Shaping a nanobody against a deazaflavin-dependent oxidoreductase

Our starting design is a 112-residue nanobody that sets all three CDR loops against a nitroreductase family deazaflavin-dependent oxidoreductase from Nocardioides sp. Every structure and binding effect here is computed; none is measured.

Target sequence: MGTDSVCYLTTTGRRSGRPHRIEIWFLERGDAVYLFSGGGERSDWVRNLQREPHVDLELPGRPSQRYSASVVKDADDGLRREMDVKYYATDPGEHITEWARDSTVVRLTPLA

Starting nanobody: EVQLVESGGGLVQAGGSLRLSCVASGISIKGFLMAWYRQPPGNERDWVATIVDSYTRYADSVKGRFTVSRDNAKNTLYLQMNSLEPEDTATYYCWDHDSGIWGQGTLVTVSS

Numbering is sequential along each chain, with no antibody scheme. In CDR1, F32 lies on target G38 and G39, and L33 meets the target aromatics W25, Y88 and W99. CDR2 covers target Y88 and T97 to W99. In CDR3, W95 and H97 rest on target W25, while D98 hydrogen-bonds to target S37, G38, S43 and W45. Each step modifies the parent, meaning the best design so far.

1. V52->A, S99->N and G100->S are, as I read the prediction, a non-event for binding. A52 still touches target Y88 and W99, and S100 hydrogen-bonds to the target E23 backbone, but binder D98 loses its bonds to target S37 and S43. Gains and losses may cancel; the parent stays.

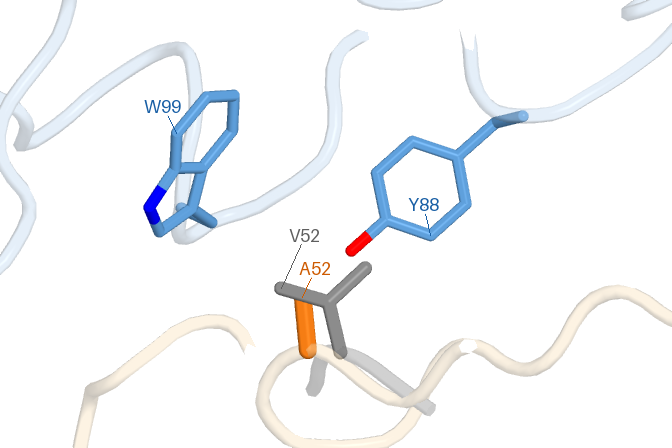
V52->A beside target Y88 and W99, with the old side chain gray, the new one orange and target residues blue. These views use one predicted model apiece and draw its polar contacts as dashes; the text follows the consensus of the predictions, so the two can differ.

2. With F32->Q, D53->P and R57->N, predicted binding strength seems lower than the parent's. No reliable pose emerges, so we reason from the old contacts: the shorter asparagine may not reach the backbone of target Y87 and Y88 as R57 does.

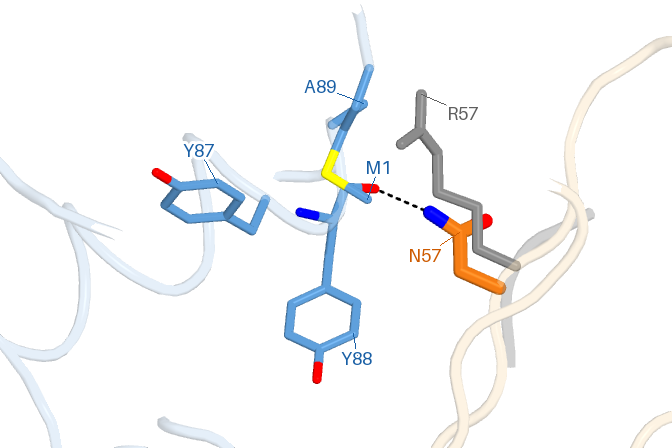
R57->N near target Y87, Y88 and A89.

3. The computed outcome of G31->Q with R57->W is a less stable complex. G31 only grazes target W99, whereas replacing R57 removes a flexible hydrogen-bond donor. That may be the cost, though the new pose is uncertain.

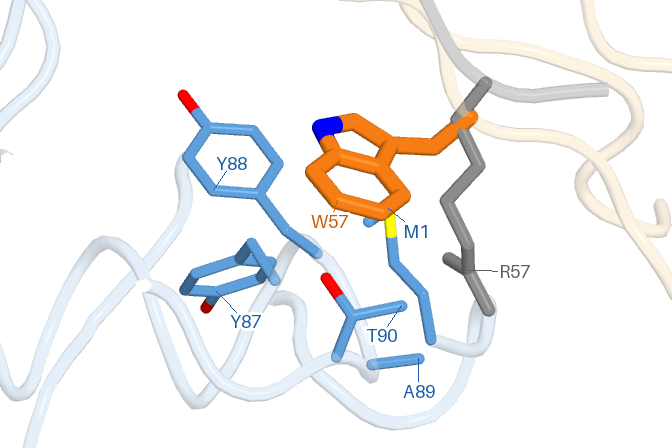
R57->W beside target Y87 to T90.

4. In the V52->I, D53->V and G100->H variant, the modelled hold on the target is weaker than the parent's. Valine cannot repeat D53's side-chain bonds to the backbone of target E98 and W99, and histidine adds bulk near target I22. Without a trustworthy pose, the cause stays open.

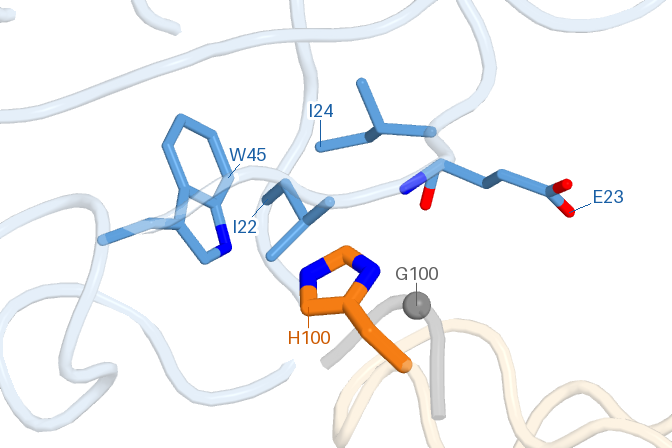
G100->H near target I22, E23, I24 and W45.

5. The way I see it, L33->Y with D53->H is a predicted loss for binding. L33 sits among three target aromatics, where a tyrosine hydroxyl might be hard to accommodate. The variant cannot be placed reliably, and H53 may share the blame.

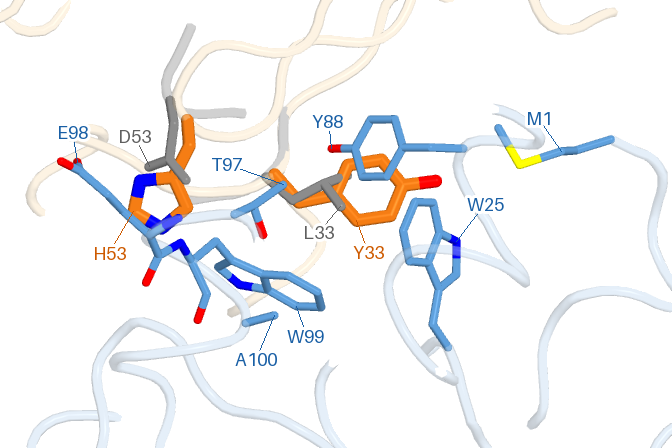
L33->Y and D53->H laid onto the parent's pose, near target W25, Y88, E98 and W99.

6. For V52->Y with Y55->E, predicted binding strength seems far higher than the parent's. Y52 leaves target Y88 but keeps W99 and reaches G38, E98 and D102. E55 keeps contact with target T97 and adds hydrogen bonds to target H95 and E98. The broader ring contact and new bonds plausibly outweigh the repulsion between binder E55 and target E98. Both changes carry forward.

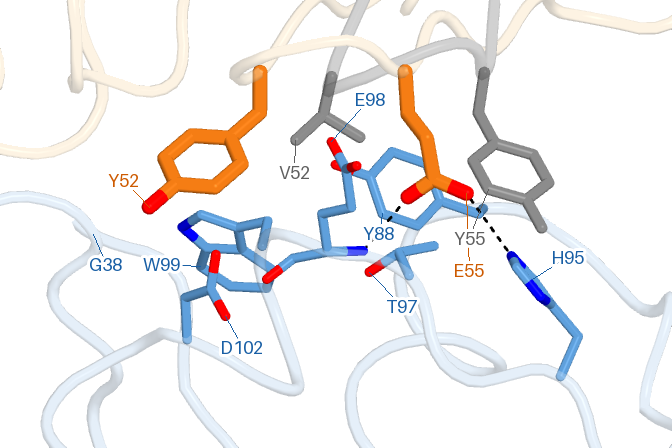
V52->Y and Y55->E among target G38, H95, T97, E98, W99 and D102.

7. Y52->W, D98->N and S99->R together are predicted to destabilize the complex greatly. No dependable pose results. In the parent, D98 bonds to the backbone of target G38 and G39; backbone NH groups suit a carboxylate, so a neutral amide may serve poorly. The two bulkier side chains could also interfere.

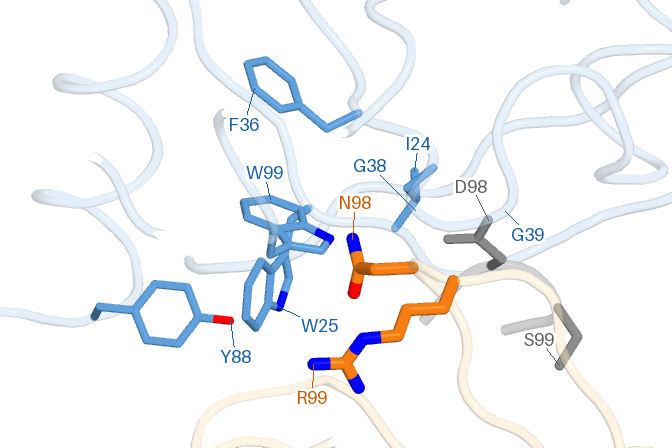
D98->N and S99->R with target W25, F36, G38 and G39.

8. In the S54->K and D98->A variant, the expected grip is far weaker than the parent's. The pose is unresolved, but alanine cannot make D98's side-chain hydrogen bonds, and lysine replaces a serine bonded to target E98. Suspicion again falls on losing the aspartate.

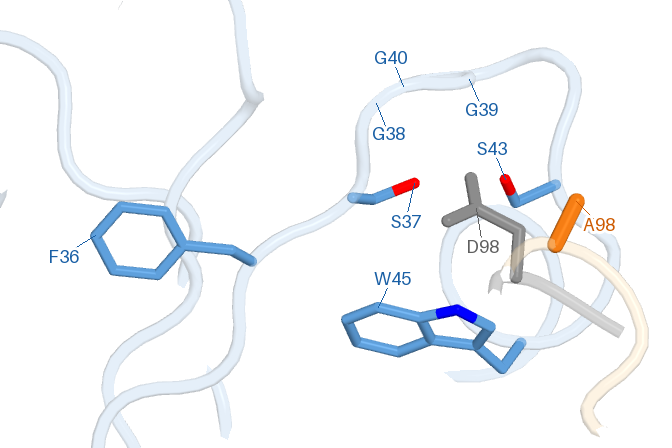
D98->A laid onto the parent's pose, beside target S37, G38, G39 and S43.

9. I read L33->F, D53->G and S54->N as a predicted gain for binding. F33 meets target W25 and W99 as leucine does, now ring against ring. G53 removes a negative charge near target E98 and D102. Neither G53 nor N54 makes steady contact, so S54's bonds look dispensable. Better packing and less repulsion are both plausible, and all three changes enter the parent.

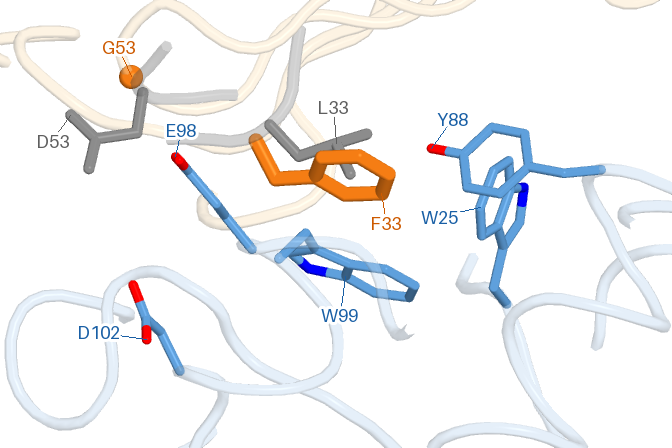
L33->F and D53->G with target W25, W99, E98 and D102.

10. With S28->R, Y52->R and D98->N, computed binding strength seems far below the parent's. In the parent, S28 bonds through its backbone to target R42, Y52 bonds to target D102, and D98 holds the target's G38 and G39 loop. Losing the ring or the carboxylate may explain the drop, but there is no firm pose to check.

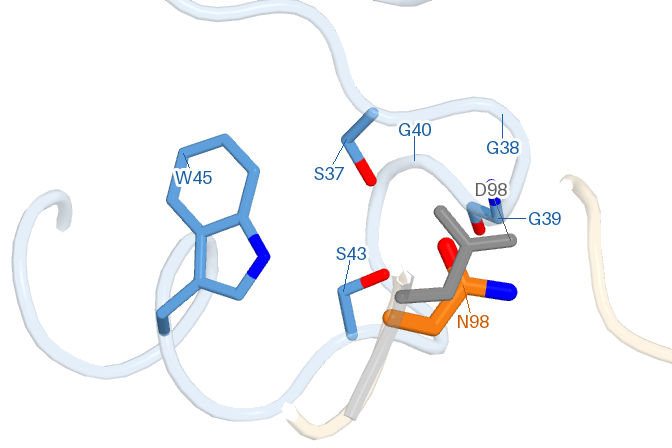
D98->N laid onto the parent's pose, near target G38, G39, S43 and W45.

11. The modelled outcome of T50->S, W95->F and G100->N is a much less stable complex. T50 touches and hydrogen-bonds to target Y88, and W95 covers target I24 and W25. Shrinking both may loosen the packing, although the new geometry is unknown and N100 could contribute.

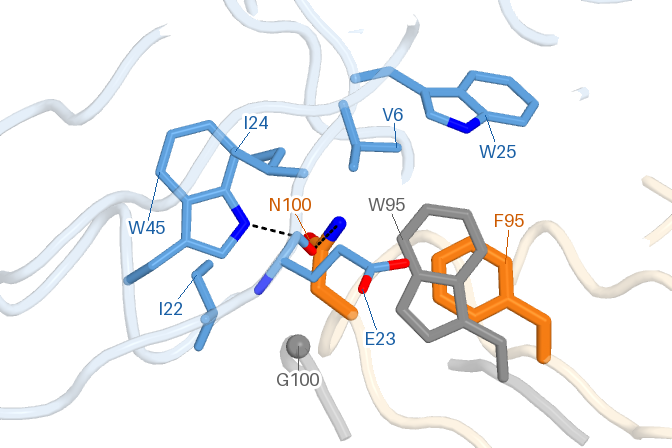
W95->F and G100->N beside target I22 to W25.

12. In the T50->Y, R57->W and H97->Y variant, predicted attachment is weaker than the parent's. The new rings reach more residues, Y97 adding target F36 and W99. However, T50's hydrogen bond to target Y88 disappears, and position 97 trades its bond to the target W25 backbone for one to F36. More contact apparently need not mean better fit.

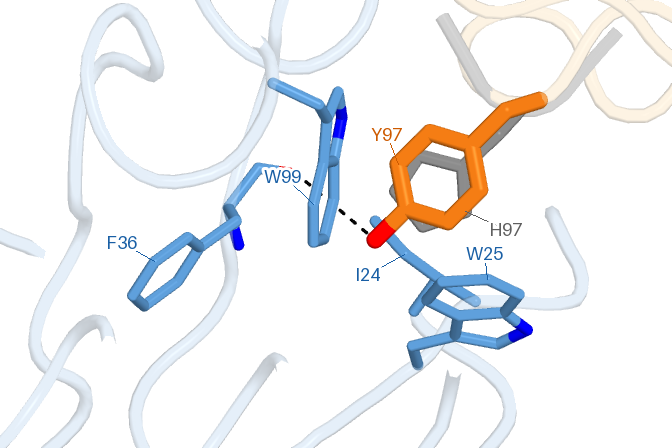
H97->Y among target I24, W25, F36 and W99.

13. To my eye, S28->L, F33->Q and R57->Y make a large predicted loss. L28 lets go of target R42, while Y57 keeps target Y88 and adds T97. Q33 gains hydrogen bonds to target Y88 and W99, but binder T50 loses its own to Y88. An amide may be a poor substitute for a ring in this aromatic patch.

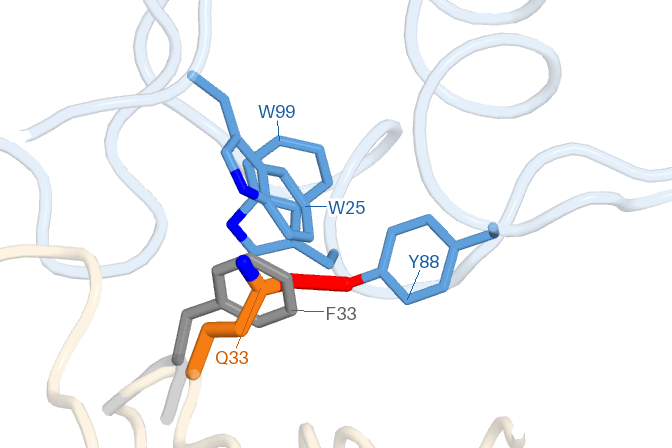
F33->Q among target W25, Y88 and W99.

14. For K30->R with S99->N, expected binding strength seems higher than the parent's. R30 keeps the backbone bond to target R42, and N99 brushes target R42, S43 and D44 as well as I22. Elsewhere, binder Y52 gains a bond to the target G38 backbone, while binder S28 loses its bond to R42. These small shifts do not clearly explain the gain. Both changes carry forward.

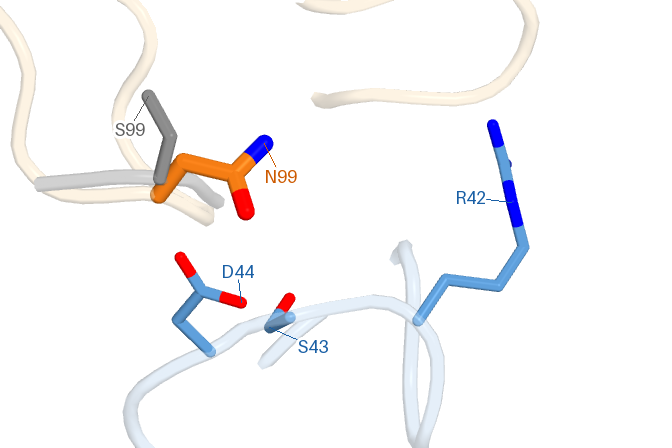
S99->N near target R42, S43 and D44.

15. Y52->V with E55->Y is computed to destabilize the complex severely. This reverses step 6, removing the ring that spans target G38 and W99 and the glutamate bonded to the target E98 backbone. No convincing pose remains. The pair matters, though we cannot divide the credit.

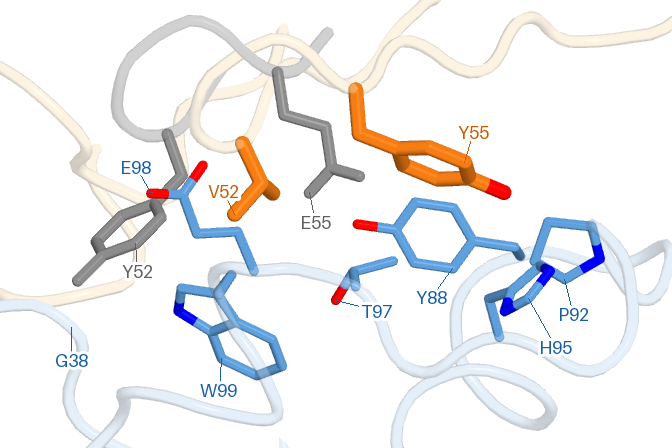
Y52->V and E55->Y with target G38, T97, E98 and W99.

16. In the T50->P and E55->R variant, the predicted bond with the target is far weaker than the parent's. Proline still touches target W25 and Y88 but has no hydroxyl for Y88. R55, despite its complementary charge, leaves target E98 for Y88. Binder H97 and W102 also lose hydrogen bonds, suggesting a wider shift.

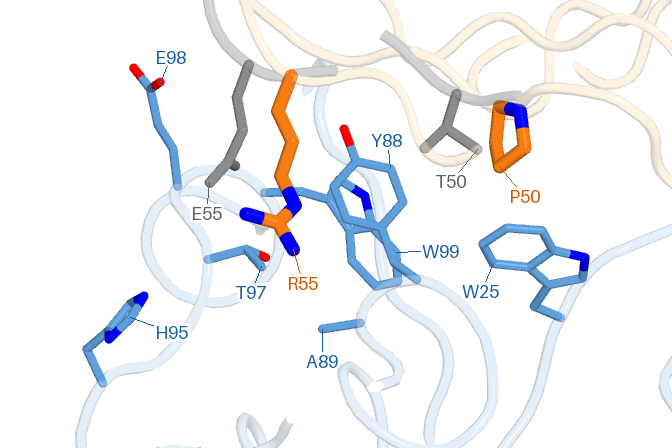
T50->P and E55->R with target W25, Y88, T97 and E98.

17. As I see it, S28->D with G31->Q leaves predicted binding about level. Position 28 has no lasting contact either way. Q31 gains a hydrogen bond to target R42 as binder R30 loses one, perhaps an even trade, so the parent stays.

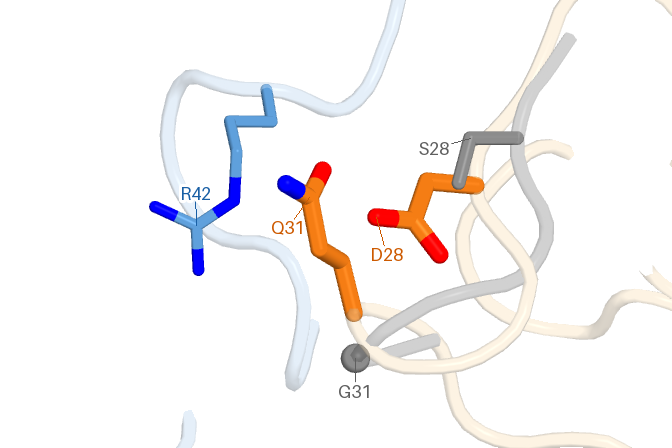
S28->D and G31->Q with target R42.

The best design overall comes from step 14 and is predicted to bind far better than the start, with a confidently modelled interface. It carries K30->R, L33->F, V52->Y, D53->G, S54->N, Y55->E and S99->N.

Final nanobody: EVQLVESGGGLVQAGGSLRLSCVASGISIRGFFMAWYRQPPGNERDWVATIYGNETRYADSVKGRFTVSRDNAKNTLYLQMNSLEPEDTATYYCWDHDNGIWGQGTLVTVSS

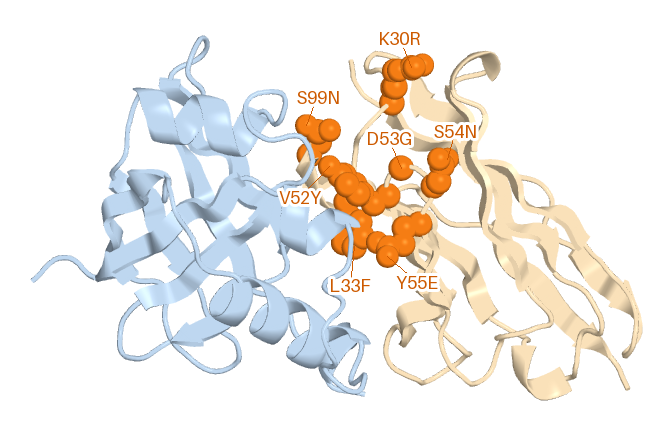
The final complex, with the target pale blue, the binder pale orange and side chains that differ from the start as orange spheres.

What does this target want? The predictions favor nonpolar and aromatic cover for its W25, Y88 and W99, supplied by binder F33, W47, W95 and H97, with T50 offering a small hydroxyl-bearing side chain to target Y88. The best-supported feature is the binder pair Y52 and E55: a ring bridging target G38 and the helix at W99, and a polar partner for the target E98 backbone. Binder D98 appears to anchor the target's G38 and G39 loop, since every variant replacing it fares far worse, though none changes it alone. Around this core, binder R45 forms a salt bridge with target E23, and the backbone of binder R30 bonds to target R42.

The predictions also favor keeping R57, and glycine over aspartate at binder position 53, beside the target's acidic helix. They argue against neutralizing binder D98, putting polar groups at position 33, replacing T50 or adding large rings merely to gain contact. Because the changes come in groups, each single-position preference remains an inference.